A binder for this site on a UspA domain-containing protein must satisfy the backbone hydrogen-bonding groups of an exposed β-strand while fitting the nonpolar, aromatic and polar side chains around it. Every effect on binding described here, like every structure, comes from computation rather than experiment.

Target sequence: MMEGVKGRRVLVAVDVSEQSMHALKWAVDNLQLSSADTLILCHAKRLPAAYEGLGGPGFLLTPEVSLSLEKYVDRIAEDVMNKAREICSGSQVKVEEEIVKGDARESLCEAVQKFEADFLVIGSHGYGTIKRSFLGSVSDYCAHHAKCPVLIVKKPHHH

Starting 74-residue minibinder: MSLEIVKELEDGEPFKPKNPGVESIILVARSDEDARKMLSILEKLKPEDYNVQVILYDKDGNKVRSYSAVVRKR

Folding the sequences together gives this model.
């Protein structure tokens, strides 16, 4: 193992939101990532059948409906990774793609340790200028619970 | 590169960026080990074109301090 060229493992949370893609682009453009570094693109995928009754009516899905929802969720994950991959395409950084299952708040905090990330990059809630709610629910949870530094990237206020 | 604290933010005080036309970066550290890793992150940032906020939590998840800060290259 080369001691003088140890790269950073940077986990970036990505989803369909513009805020997450902006945070990823910012990381690629501004963290001066090199071929010694690893950028871990992490998407939290909720399984359609596994979260019935979360604040809404409980519903047991037929196999046909469940399969359709699973395919839809898989297409979303594929689209997210395609967009994220495009953002990384001009960089020398090593890219790993990881899909985790479950609630994004807990899954991303667990992913930090599972994938040995040195820090977590995550987008904010856009206009989080309200006092204690500067952060969206996922970024706020990770700020309180992640076992590594958390870098939250907020888009410019009106751009 | 150095981190220069602009002011300590009071509890509930909104972070007001000096340049609202650029990204705002919020750095969160929760332990002595995280604080050490934060220095590594700051050393790799391009210091211009960013508004910075630093939030320090203790190991129990209680906010200890919050700063408005600037990262500058020397």
């Amino acid at each position: 193992m080369m001691e003088g060229v140890k790269g950073r493992r940077v986990l970036v949370a990505v989803d369909v939101s513009e805020q997450s893609m902006h945070a990823l682009k910012w990381a690629v453009d501004n963290l001066q990532l090199s071929s010694a570094d690893t950028l871990i693109l992490c998407h939290a995928k909720r399984l359609p059948a596994a979260y019935e009754g979360l604040g809404g009516p409980g519903f047991l899905l037929t196999p046909e409906v469940s399969l359709s929802l699973e395919k839809y969720v898989d297409r979303i994950a594929e689209d997210v990774m395609n967009k994220a991959r495009e953002i990384c395409s001009g960089s020398q950084v090593k890219v790993e793609e990881e899909i985790v299952k479950g609630d994004a708040r807990e899954s991303l905090c667990e992913a930090v340790q599972k994938f040995e990330a040195d820090f977590l990059v995550i987008g904010s809630h856009g206009y989080g200028t309200i006092k204690r709610s500067f952060l969206g629910s996922v970024s706020d949870y990770c700020a309180h619970h992640a076992k590594c530094p958390v870098l939250i990237v907020k888009k410019p206020h009106h751009h | 590169m150095s981190l220069e604290i602009v002011k300590e933010l009071e509890d509930g005080e909104p972070f007001k960026p000096k340049n609202p036309g650029v990204e705002s970066i919020i750095l969160v550290a929760r332990s002595d080990e995280d604080a050490r890793k934060m220095l590594s992150i700051l050393e790799k940032l391009k210091p211009e074109d960013y508004n910075v906020q630093v939030i320090l939590y203790d190991k129990d998840g209680n906010k200890v301090r919050s700063y408005s800060a600037v990262v500058r290259k020397r």

Each step mutates the parent, the best design so far. Mutated residues always belong to the binder.

## Step 1: G12→F/L27→M/K46→L

L27 rests against target L151 and K46 against target N30, while G12 has no steady contact. The result is a predicted loss, and the parent stays. No reliable complex emerges, and no single mutation can be blamed.

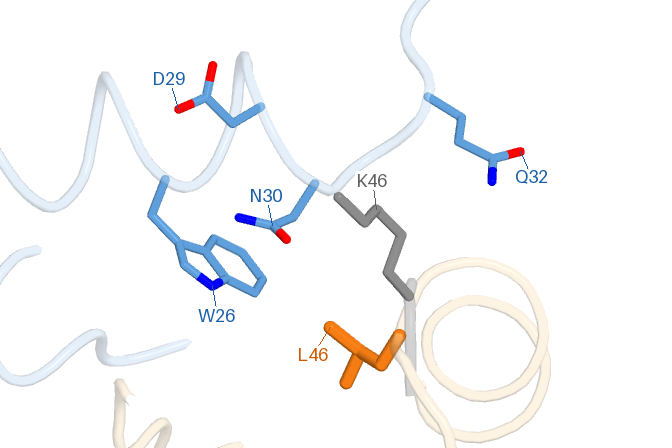
K46→L near target W26, D29, N30 and Q32, with the old side chain gray, the new one orange and target residues blue. In every panel, a dashed line is a polar contact in that particular model; only those that persist from model to model count as bonds in the text.

## Step 2: I26→W

I26, on the binder's second strand, meets target I152 through both side-chain packing and a backbone hydrogen bond. Tryptophan brings a predicted loss and is dropped. The binder cannot be placed confidently, perhaps because the bulky indole obstructs strand pairing.

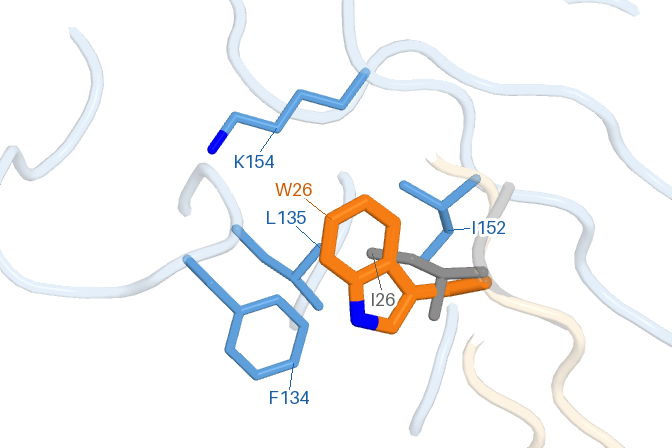
I26→W beside target F134, L135, I152 and K154.

## Step 3: I25→V/K44→S/L45→A

I25 touches target W26 and L151, L45 also touches W26, and the K44 backbone hydrogen-bonds to target Q32. Predicted binding is essentially unchanged, so the parent remains. V25 and S44 preserve their contacts, while A45 shifts to target N30. Binder L42 now reaches W26, possibly compensating.

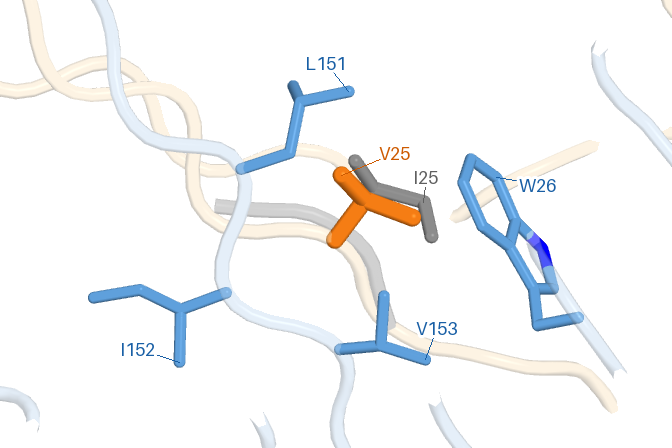
I25→V among target W26, L151, I152 and V153.

## Step 4: E23→A

Loop residue E23 hydrogen-bonds to target H22 and lies against H22, W26 and P156. A large predicted loss follows, and alanine is rejected. The binding mode becomes uncertain, suggesting that the longer polar side chain helps anchor this loop.

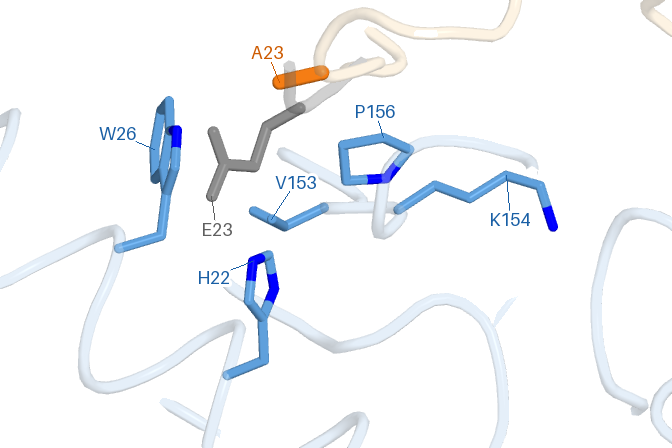
E23→A with target H22, W26, V153, K154 and P156.

## Step 5: D11→E/E23→Q/P47→N

Of these loop residues, only E23 steadily engages the target, at H22, W26 and P156. The combination gives a predicted gain and becomes the parent. Q23 keeps the W26 contact and hydrogen-bonds to the target K154 backbone, while E11 and N47 have no steady partners. Glutamine's amide can donate hydrogen bonds, unlike glutamate's carboxylate, which may help, although its contribution is not isolated.

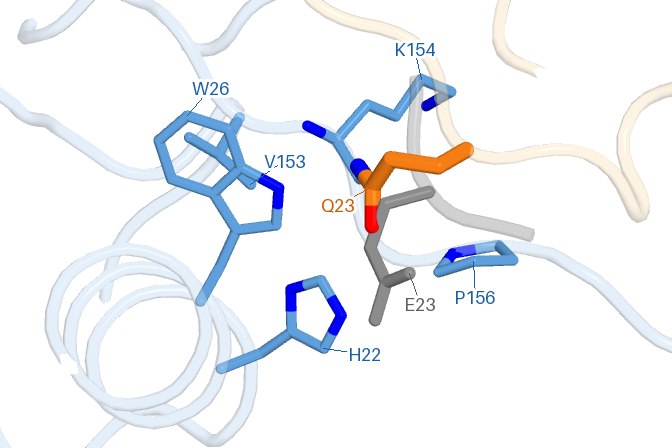
E23→Q with target H22, W26, V153, K154 and P156.

## Step 6: L45→G

L45, just beyond the binder's helix, contacts target W26 and N30. Removing its side chain yields a predicted gain that is carried forward. G45 only grazes target N30 and Q32; binder I41 regains target F119, and binder F15 leaves target F134. Glycine may let the loop relax and the helix settle, though the contacts do not establish this.

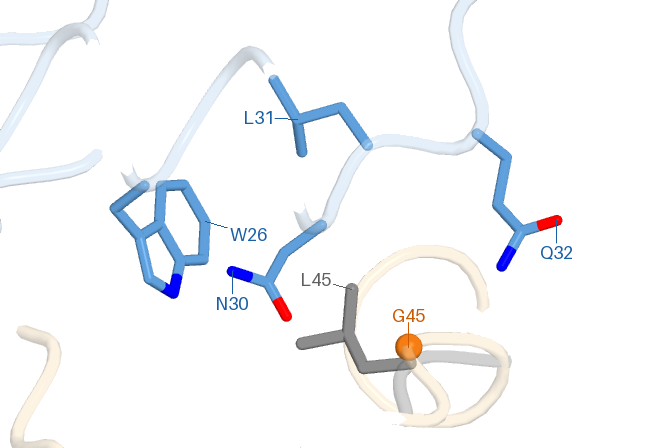
L45→G near target W26, N30, L31 and Q32.

## Step 7: L27→Y/Y57→F

L27 sits against target L151, while Y57, on the third strand, touches and hydrogen-bonds to target H144. The pair causes a large predicted loss and is discarded. No dependable complex is modelled. Tyrosine may crowd the paired strands, and phenylalanine lacks the hydrogen-bonding hydroxyl; either could be responsible.

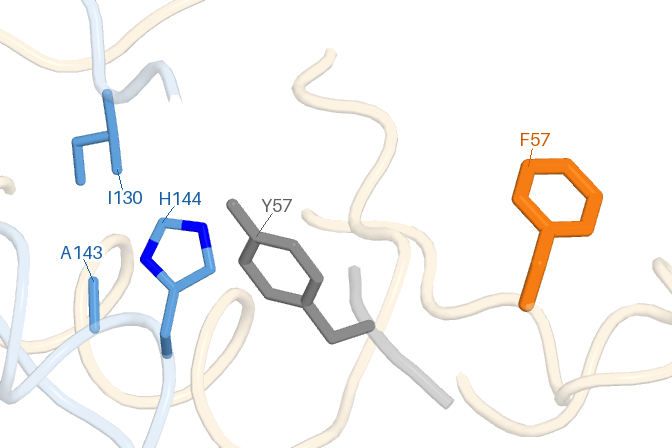
Y57→F, laid onto the parent's pose, with target I130, A143 and H144.

## Step 8: A35→V/Y50→L

Helix residue A35 has no steady target contact; Y50, on the third strand, touches target W26 and hydrogen-bonds to target N30. A predicted gain makes this variant the parent. L50 retains W26 without the hydrogen bond, V35 remains unengaged, and binder F15 returns to target F134. Leucine may fit the indole better, or valine may improve the binder's internal packing; the effects cannot be separated.

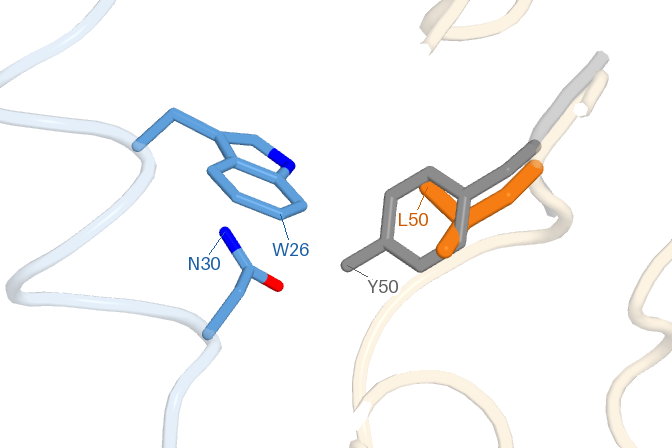
Y50→L beside target W26 and N30.

## Step 9: V6→I/L9→K

Neither V6, on the first strand, nor loop residue L9 steadily touches the target. The prediction shows no appreciable change, and the parent stands. Both replacements stay outside the interface, and contacts added elsewhere bring no evident benefit.

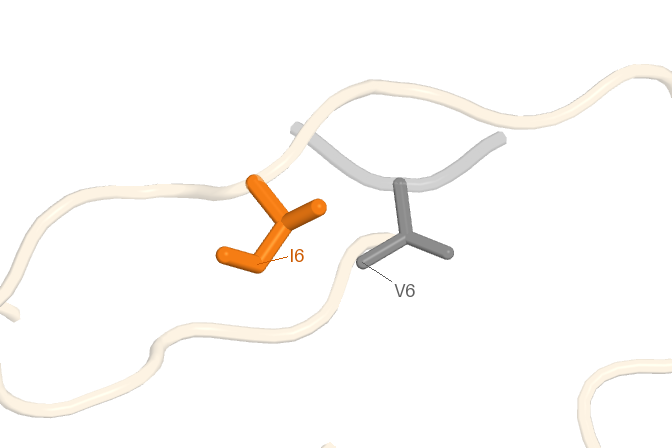
V6→I, with the parent laid onto the new pose and no target residue close enough to draw.

## Step 10: P14→G

P14 occupies a loop without a steady target partner. The mutation is predicted to be neutral and is not kept. G14 is likewise unengaged, so added flexibility here seems tolerable.

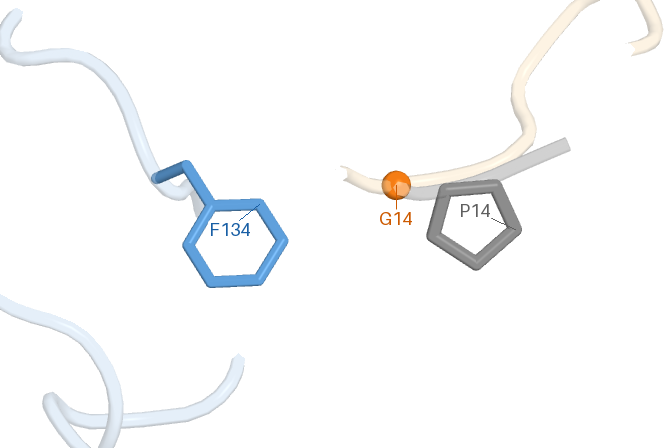
P14→G near target F134.

## Step 11: I26→A/N47→S

I26 contacts target F134 and I152, and N47 now hydrogen-bonds to target N30 and the D29 backbone. Neither gain nor loss is predicted, leaving the parent in place. A26 keeps both contacts and the backbone bond to I152, while S47 bonds only to N30. Strand pairing at position 26 apparently needs little side-chain bulk.

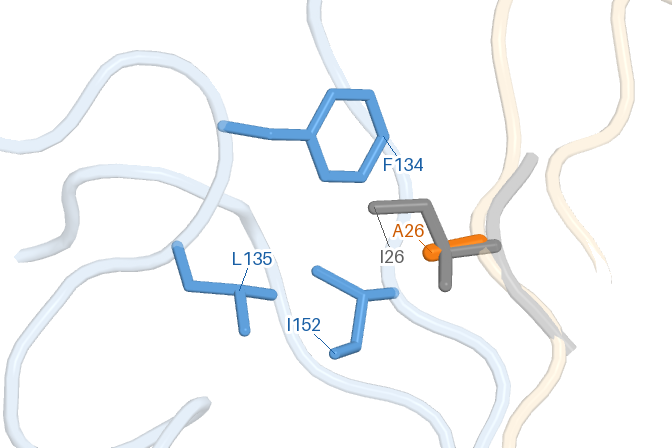
I26→A beside target F134, L135 and I152.

## Step 12: P20→N/L27→V

P20 brushes target P156 and H157, and L27 meets target L151. Predicted binding holds level, and the parent is retained. N20 has no steady contact, but V27 still reaches L151, suggesting that a smaller aliphatic residue suffices.

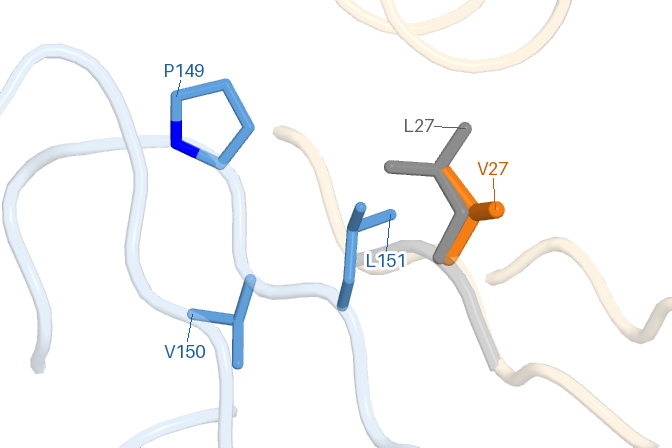
L27→V with target P149, V150 and L151.

## Step 13: L9→K

L9, which lacks a steady target contact, now changes alone. The predicted effect is negligible, and the mutation is not adopted. K9 finds no partner either, consistent with step 9.

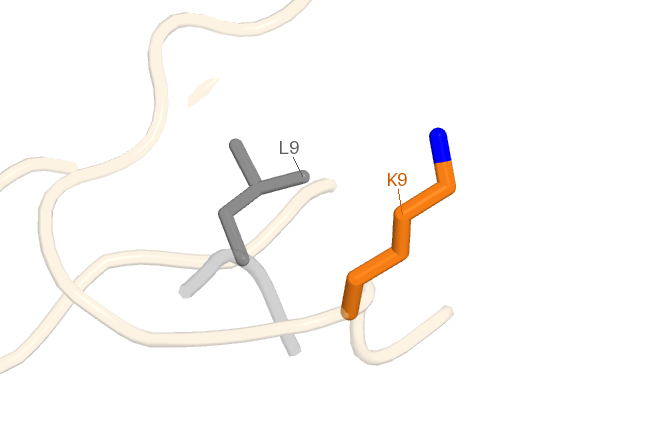
L9→K, with the parent laid onto the new pose and no target residue near enough to show.

## Step 14: F15→L/L42→N

F15 touches target F134, and helix residue L42 lies against target W26 and L151. The predicted loss is large, so the parent stays. L15 still meets F134, but N42 contacts target Q32 instead of the nonpolar pair. Binder R30 loses its hydrogen bonds to the target H144 and A146 backbone, and binder I41 leaves target F119. Placing an amide in a hydrophobic patch is the likelier cause, though it is not tested alone.

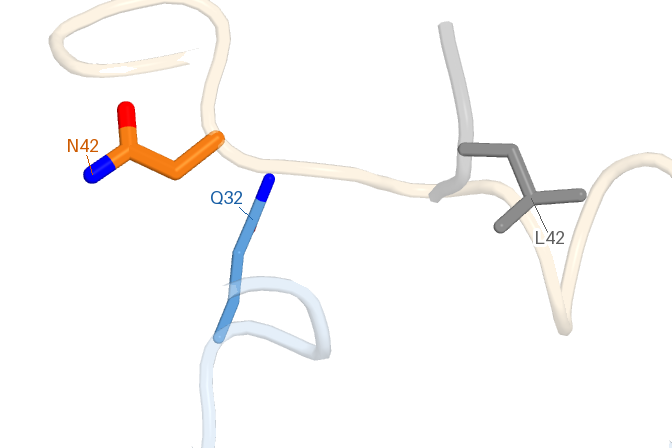
L42→N near target Q32, with the parent laid onto the new pose.

## Step 15: I25→V/M38→V

I25 contacts target W26 and V153, while helix residue M38 spans target F119, P149 and L151. Predicted binding is about the same, and neither mutation is kept. V38 retains only P149, whereas V25 keeps its partners and adds L151, perhaps offsetting the shorter reach.

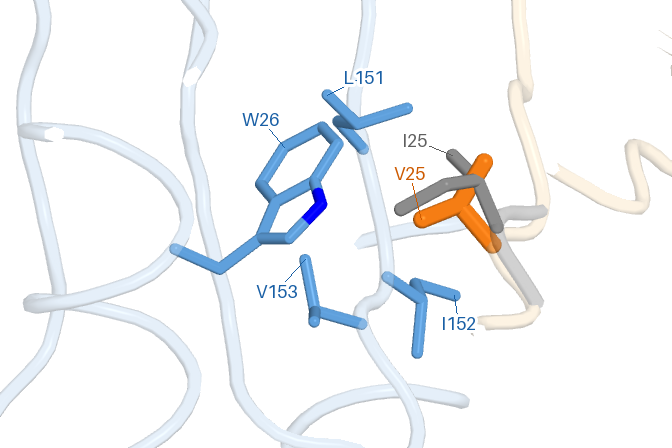
I25→V among target W26, L151, I152 and V153.

## Step 16: Q23→I/I25→M

Q23 hydrogen-bonds to target H22 and the K154 backbone and touches target W26; I25 meets W26 and target V153. The variant shows a predicted loss and is set aside. I23 contacts W26 and target P156 without either hydrogen bond. M25 trades V153 for target L151, which binder L27 and M38 no longer touch. Lost polar anchoring, crowding by methionine, or both may explain this.

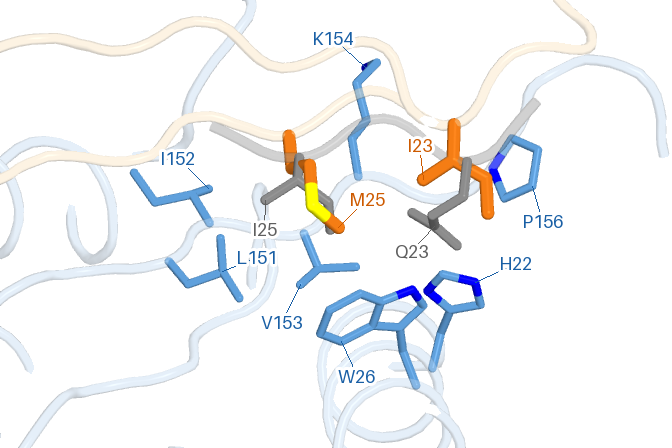
Q23→I/I25→M with target H22, W26, L151, I152, V153, K154 and P156.

## The resulting design

The best design, from step 8, carries D11→E/E23→Q/A35→V/L45→G/P47→N/Y50→L and shows a large predicted gain over the start, with a confidently modelled interface.

Final sequence: MSLEIVKELEEGEPFKPKNPGVQSIILVARSDEDVRKMLSILEKGKNEDLNVQVILYDKDGNKVRSYSAVVRKR

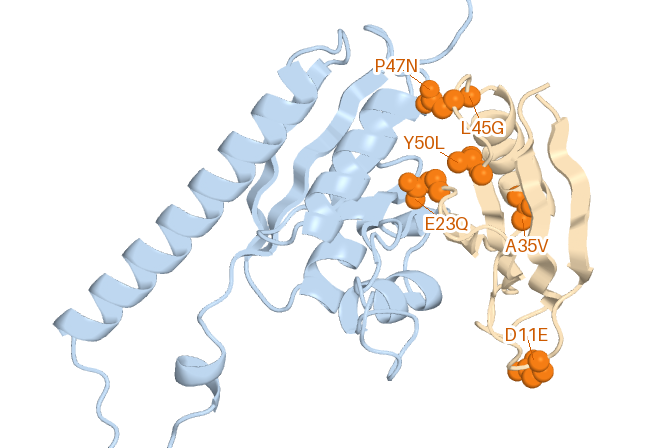
The final complex, with the target pale blue, the binder pale orange and side chains that differ from the start as orange spheres.

The predictions favor a binder strand whose S24, I26 and V28 backbones pair with target K154, I152 and V150. Modest aliphatic side chains suit it: isoleucine or valine at 25, isoleucine or alanine at 26, and leucine or valine at 27. Alongside, nonpolar binder residues M38, I41, L42 and L50 cover target F119, P149, L151 and W26, with glycine preferred over leucine at loop position 45.

Around this core, the favored design hydrogen-bonds through Q23 to target H22 and K154, N47 to target D29 and N30, and R30 and Y57 to the region around target H144. The predictions disfavor alanine at binder position 23 and tryptophan at 26. Less certainly, because they appear only in combination, they also argue against isoleucine at 23, methionine at 25, methionine or tyrosine at 27, asparagine at 42 and removal of the Y57 hydroxyl.